A phenylalanine on a short helix sits in the middle of this binding site, with a valine and a tyrosine one turn along and aspartates nearby. It belongs to the target, a thioredoxin-like fold domain-containing protein from Candidatus Saccharibacteria.

Target sequence: MRAVVIYKERSDHAREVDDYMRDYTRQTGKRLEVIDPDSRDGADFCRVYDVVEYPTILALSDDGQVLKQWRGRPLPVIGQVGYYG

Starting nanobody: DVQLVESGGGLVQAGGSLRLSCAASGFTFSRSVMYWGRQAPGKGREWVSGITPKNKILAYASSVKGRFTISRDNAKNTLYLQMNNLKPEDTALYYCARMEFDFRSGRLRILYHWGQGTQVTVSS

Each chain is numbered sequentially, without an antibody numbering scheme, and residues are the nanobody's unless assigned to the target. All structures here are computed, so every effect on binding is a prediction rather than a measurement.

At the start, the nanobody's CDR3 loop covers target Phe45 and the neighboring strands, while CDR1 and CDR2 reach the loop carrying target Asp63 and Gln65. Each candidate is made from the best design so far, called the reference, and compared with it.

Candidate 1, Phe103→Asn, is a poorer predicted binder. In the reference, this CDR3 ring lies against target Arg2, Val4, Glu33 and Ile35, all on strands. Asparagine is smaller and polar, and probably cannot cover that partly hydrophobic surface, although the candidate's placement is too uncertain to show new contacts. Phe103 stays.

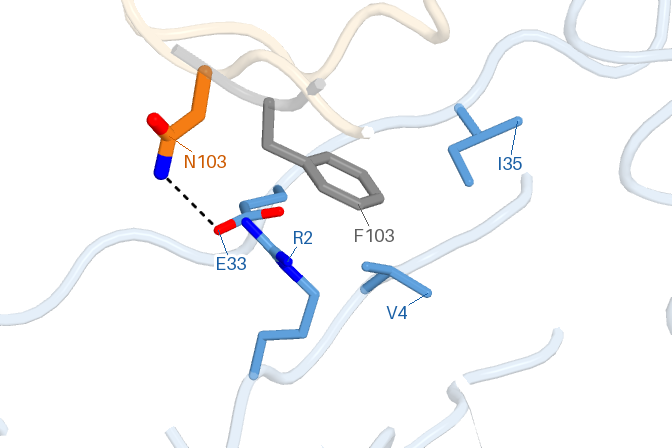
Phe103→Asn beside target Arg2, Val4, Glu33 and Ile35, with the old side chain gray, the new one orange and target residues blue. The close-ups each come from a single predicted structure, whose polar contacts are dashed; a bond that most other predictions lack is treated as absent in the text.

Candidate 2 pairs Gly106→Met with Ile110→Tyr in CDR3 and ranks far lower. Gly106 only grazes target Glu33 and Val34, while Ile110 rests on target Asp41 and Asp44 and hydrogen-bonds to the former through its backbone. No reliable complex emerges for the candidate. Added bulk at either position could crowd the loop, and neither swap is kept.

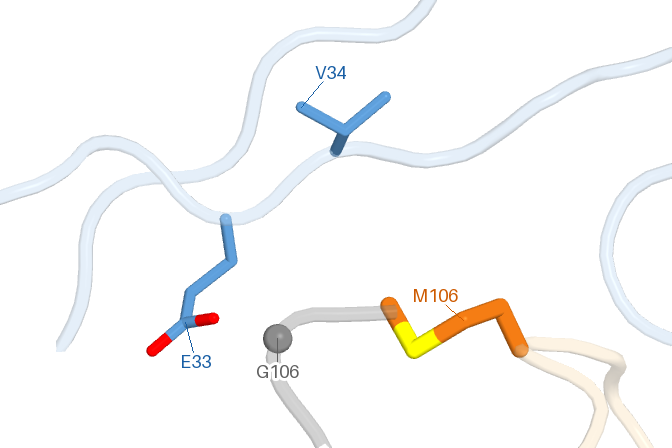
Gly106→Met near target Glu33 and Val34, with the candidate overlaid on the reference pose.

Candidate 3, Tyr112→His, is predicted to be harmless but no real help. The CDR3 tyrosine hydrogen-bonds to target Asp44, which the shorter histidine hardly reaches, and Arg107 also loses its salt bridge to target Glu9. The contacts do not explain why these losses cost so little. The reference is unchanged.

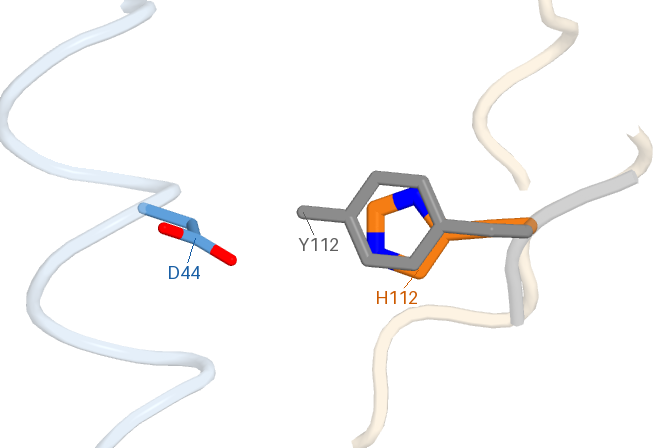
Tyr112→His beside target Asp44.

Candidate 4, Val33→Ala in CDR1, ranks higher. Valine brushes target Tyr49 and Asp63, and alanine brushes only the latter. The gains lie elsewhere: Tyr35 now meets target Val48, and Thr52 meets target Gln65. A smaller side chain may let its neighbors settle closer. This candidate becomes the reference.

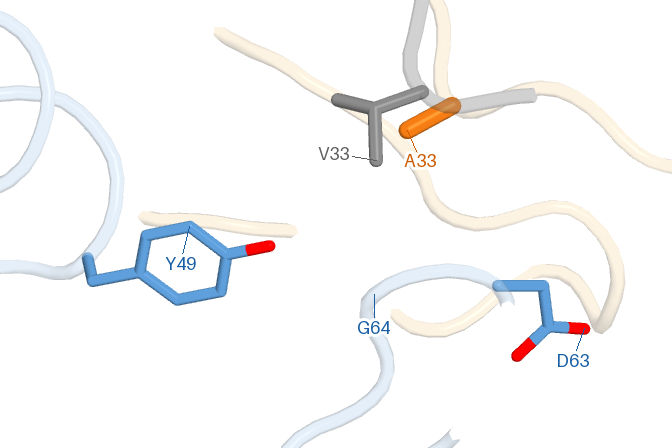
Val33→Ala near target Tyr49, Asp63 and Gly64.

Candidate 5, with Phe101→Leu and Leu108→Trp in CDR3, is predicted to destabilize the complex greatly. In the reference, Phe101 lies against target Phe45 and Tyr49, and Leu108 against target Ile35, Asp41 and Phe45. The candidate cannot be placed with confidence and is dropped. Tryptophan may be too large for the space between strand and helix, but this pair alone cannot assign blame.

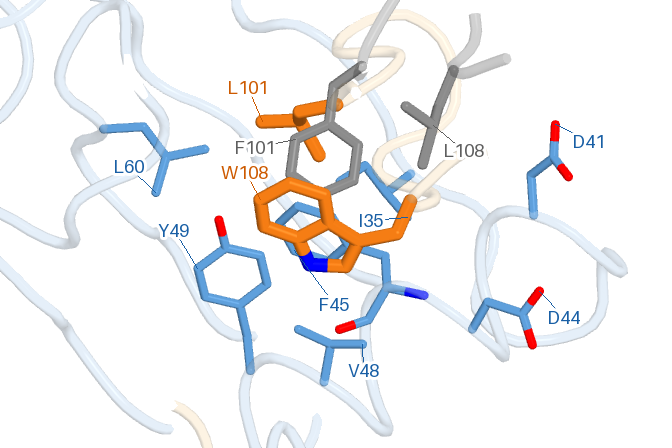
Phe101→Leu and Leu108→Trp overlaid on the reference pose, with target Ile35, Asp41, Asp44, Phe45, Val48 and Tyr49.

Candidate 6 carries Phe101→Asp and Arg109→Asn and is a much poorer predicted binder. Its position on the target is unresolved. Aspartate would put a charge against the rings of target Phe45 and Tyr49, a plausible penalty, whereas Arg109 in the same loop only skims target Asp41. The effects are not separated, and both swaps are discarded.

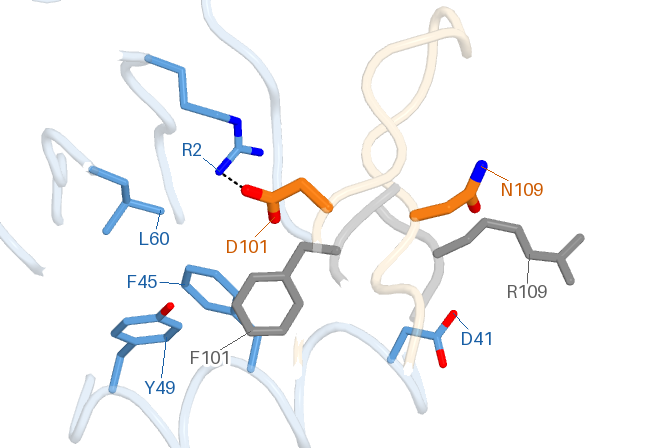
Phe101→Asp and Arg109→Asn with target Arg2, Asp41, Phe45, Tyr49 and Leu60.

Candidate 7, with Lys56→Arg and Leu58→Thr in CDR2, ranks far higher. Neither residue at position 56 holds a steady contact, and threonine gives up leucine's packing on target Val48 and Tyr49. Thr52 takes over that surface, leaving target Gln65, and Lys54 gains a salt bridge to target Asp63. Meanwhile Tyr35 parts from target Val48, and Leu108 from target Asp41. CDR2 seems to seat better, though neither swap can be credited alone. Both enter the reference.

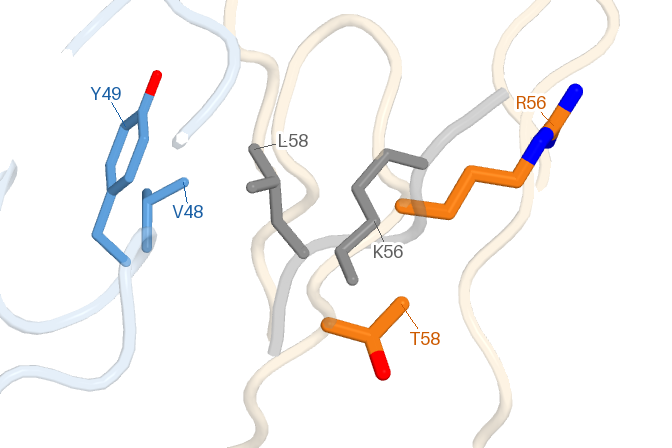
Lys56→Arg and Leu58→Thr with target Val48 and Tyr49.

Candidate 8, Tyr112→Gln, is predicted to be very harmful. By now the tyrosine lies against target Arg40 and Asp44 and hydrogen-bonds to target Asp41 and Asp44. Glutamine keeps the bonds but loses the packing, and among other shifts Phe103 leaves target Val4 and Glu33. Since histidine is tolerated in an earlier reference, a flat ring may matter more than the hydrogen bonds. Tyr112 stays.

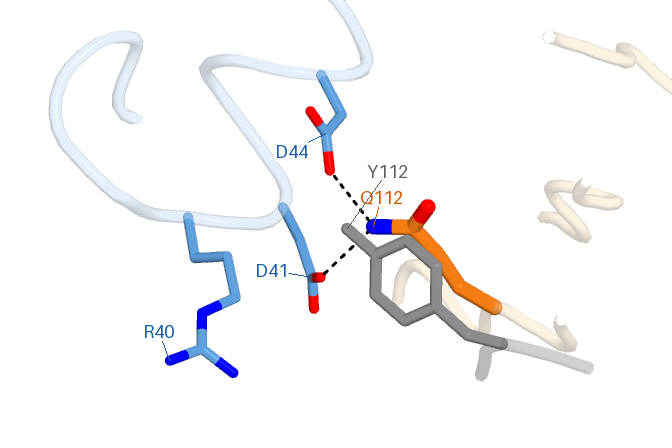
Tyr112→Gln beside target Arg40, Asp41 and Asp44.

Candidate 9 combines Lys54→Phe in CDR2 with Met99→Pro in CDR3 and ranks far lower. Phenylalanine trades the salt bridge with target Asp63 for contact with target Gln65. Proline loses methionine's hold on target Asp44 and Val48, and Tyr112 lets go of target Arg40 and Asp41. Gains elsewhere, including a salt bridge from Arg31 to target Asp63, apparently do not compensate. The pair is dropped.

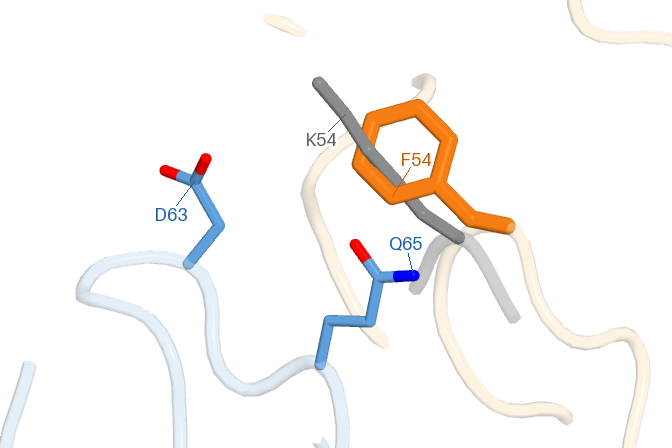
Lys54→Phe near target Asp63 and Gln65.

Candidate 10, Ile110→Asn, is a far poorer predicted binder. Asparagine preserves isoleucine's contacts with target Asp41 and even adds a hydrogen bond to that residue's backbone. However, Gly106 and Leu108 lose their backbone hydrogen bonds with target Val34, and Arg107 loses its salt bridge to target Glu9. A local gain seems to pull the loop off the strand, and Ile110 is retained.

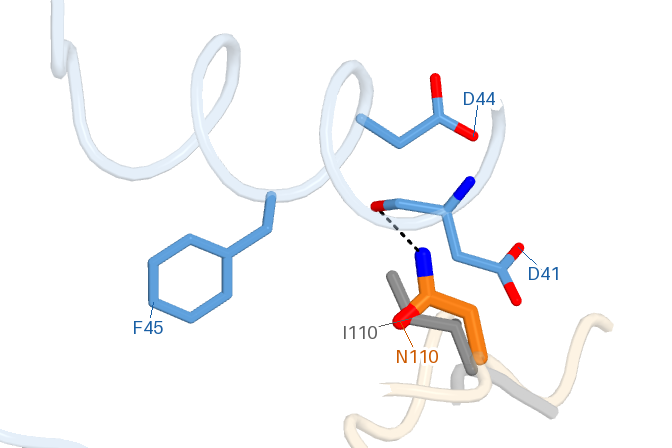
Ile110→Asn beside target Asp41, Asp44 and Phe45.

Candidate 11, Gly106→Ala, is predicted to destabilize the complex sharply. Glycine's backbone hydrogen-bonds to that of target Val34, whereas alanine makes only glancing contact. Glycine fits tight spaces and adopts backbone angles that other residues resist, so even a methyl group may spoil the pairing. Glycine remains.

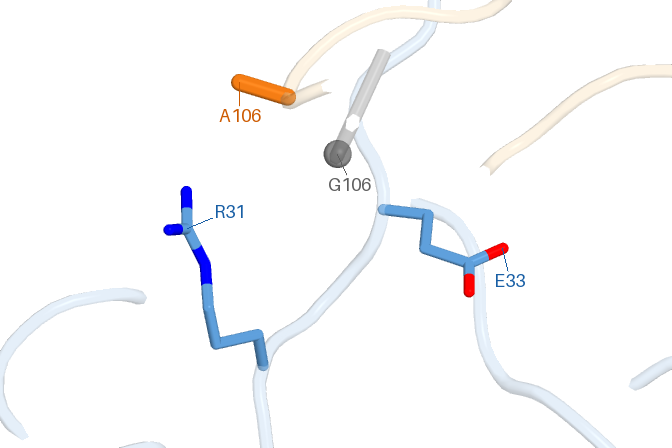
Gly106→Ala near the target's Arg31 and Glu33.

Candidate 12, with Ala33→Val and Arg109→Asn, ranks lower. Both positions touch the target only lightly, before and after. Some contacts form elsewhere, but Thr52 leaves target Val48 and Tyr112 leaves target Arg40 and Asp41. The result agrees with the preference for alanine in candidate 4, though Asn109 may contribute. The reference stands.

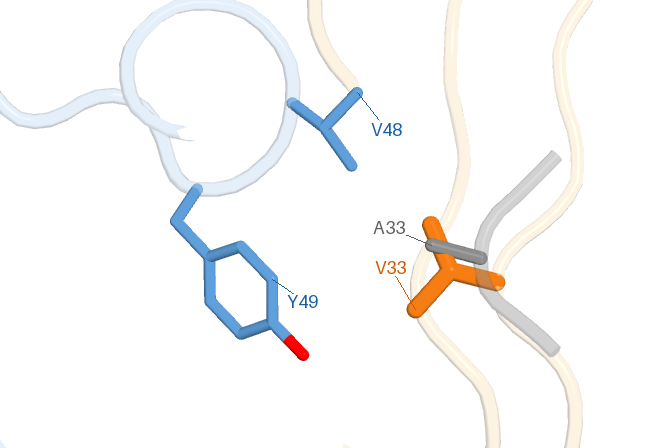
Ala33→Val near target Val48 and Tyr49.

Candidate 13, with Asn55→Gly in CDR2 and Arg109→Ser in CDR3, is a better predicted binder. Glycine gives up asparagine's contact with target Gln65, which Arg56 takes over, and Thr52 loses target Val48. Serine, like arginine, scarcely meets target Asp41. Glycine may ease the CDR2 turn, but the contacts offer no clear explanation and the swaps are not tested apart. Both are carried forward.

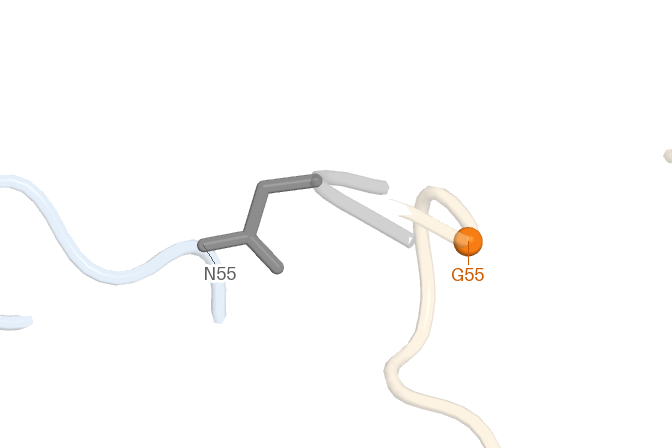
Asn55→Gly, with the earlier nanobody overlaid on the candidate's pose.

Candidate 14, Lys54→Arg, ranks about level with the reference. Arginine leans on target Gln65 instead of pairing with target Asp63, while Arg56 loses target Gln65 and Ile57 loses target Val66. The salt bridge thus looks dispensable, at least while the positive charge remains. Lys54 is kept.

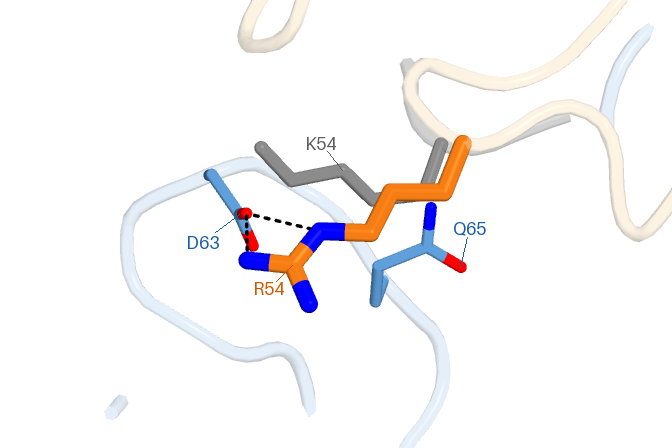
Lys54→Arg near target Asp63 and Gln65.

Candidate 15, with Phe103→Tyr and Tyr112→Phe, is predicted to be strongly harmful. One ring gains a hydroxyl and the other loses one. Of the strand patch, Tyr103 keeps only target Arg2, and Phe112 touches target Asp41 and Asp44 without hydrogen bonds. The backbone pairing with target Val34 also disappears. Either swap could have displaced CDR3, and neither is adopted.

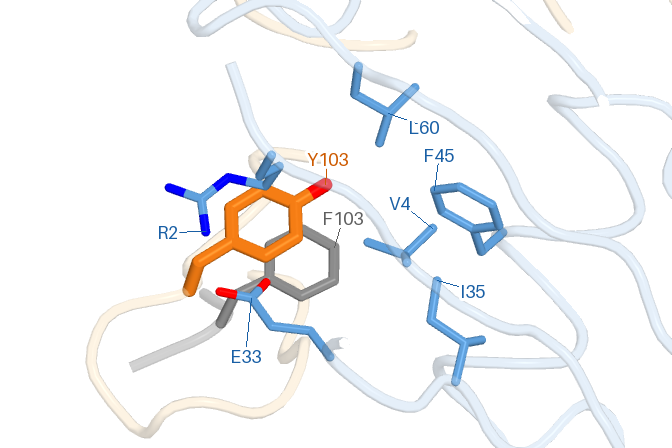
Phe103→Tyr with target Arg2, Val4, Glu33, Ile35, Phe45 and Leu60.

Candidate 16 introduces Ile57→Lys and Ile110→Glu and ranks far lower. In the reference, Ile57 of CDR2 nestles against target Tyr49 and Val66, and Ile110 sits on target Asp41. With no dependable pose, we can only infer that lysine suits the hydrophobic patch poorly or that glutamate is repelled by the aspartate. Both isoleucines stay.

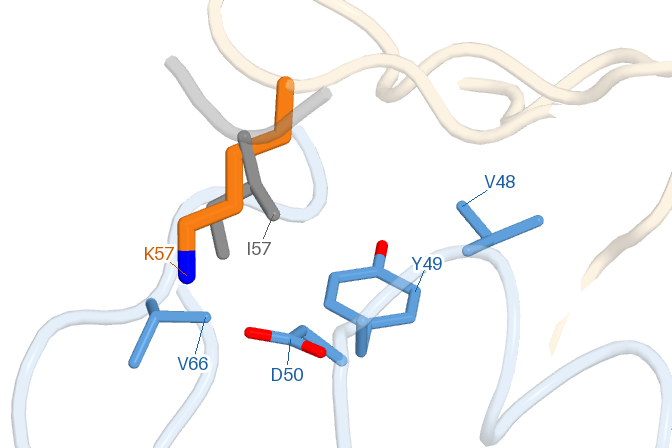
Ile57→Lys near target Val48, Tyr49, Asp50 and Val66.

Candidate 17, with Arg31→His in CDR1 and Ala59→Trp in CDR2, is a much poorer predicted binder. Histidine keeps arginine's contact with target Asp63, adds a hydrogen bond to it and reaches target Gln65. Tryptophan presses on target Arg47, which alanine only grazes. Yet the whole nanobody shifts, and although new contacts form, Trp47, Thr52 and Pro53 lose target Arg47, Tyr49 and Asp63, respectively. The shift may outweigh the local gains, and the pair is set aside.

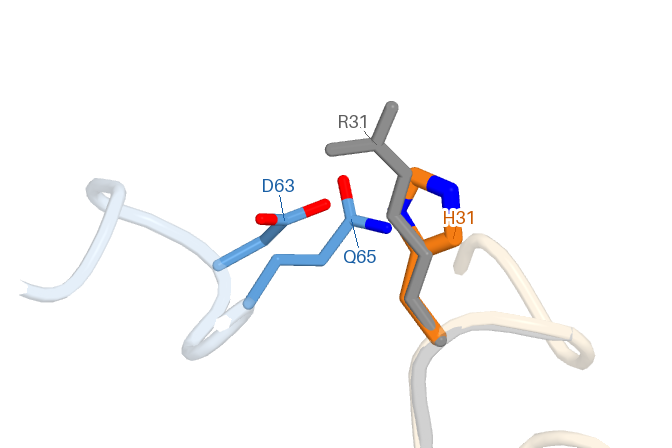
Arg31→His near target Asp63 and Gln65, with the earlier nanobody overlaid on the candidate's pose.

Candidate 18, with Phe101→Leu and Arg104→Pro in CDR3, is predicted to be harmless, ranking about the same. Leucine still covers target Phe45 and Tyr49, and position 104 has no lasting contact either way. This tolerance points to Leu108→Trp as the likelier problem in candidate 5, although the backgrounds differ. The reference is unchanged.

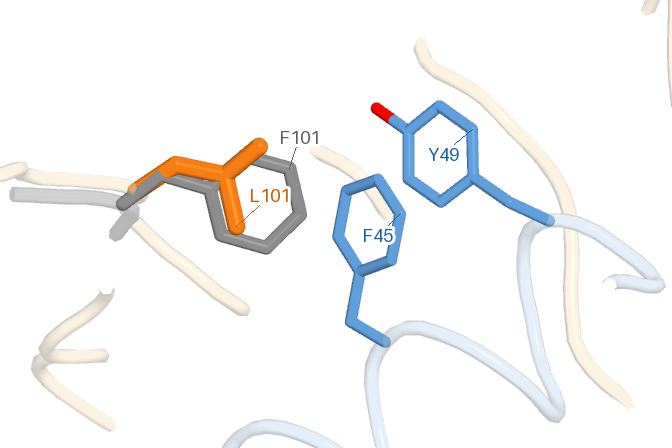
Phe101→Leu beside target Phe45 and Tyr49.

The best design overall is candidate 13, a far better predicted binder than the start. It carries Val33→Ala, Asn55→Gly, Lys56→Arg, Leu58→Thr and Arg109→Ser.

Final sequence: DVQLVESGGGLVQAGGSLRLSCAASGFTFSRSAMYWGRQAPGKGREWVSGITPKGRITAYASSVKGRFTISRDNAKNTLYLQMNNLKPEDTALYYCARMEFDFRSGRLSILYHWGQGTQVTVSS

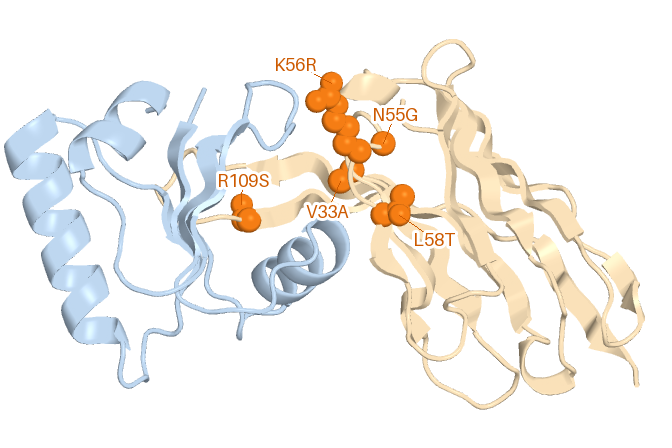
The final complex, with the target pale blue, the nanobody pale orange and side chains that differ from the start as orange spheres.

Against this target, the predictions favor a CDR3 with closely fitted hydrophobic side chains: Phe103 on the strands, Leu108 between target Ile35 and Phe45, and phenylalanine or leucine at position 101 against target Phe45 and Tyr49. They favor Gly106 for backbone pairing with target Val34, Ile110 on target Asp41, and a ring with a polar group at position 112, beside target Asp44.

Around that core, they favor a small residue at position 33 and a CDR2 that places Thr52 and Ile57 on target Tyr49, with a positive side chain at position 54 near target Asp63 and Gln65. Arg56 with Thr58, and Gly55 with Ser109, are supported only as pairs.

The predictions disfavor enlarging Gly106 or putting an amide side chain at position 103, 110 or 112. Less certainly, because the swaps come in pairs, they also disfavor charges at positions 57, 101 and 110, proline at 99, and tryptophan at 59 or 108. An added hydrogen bond appears to be worth little here if the surrounding loop loses its seat.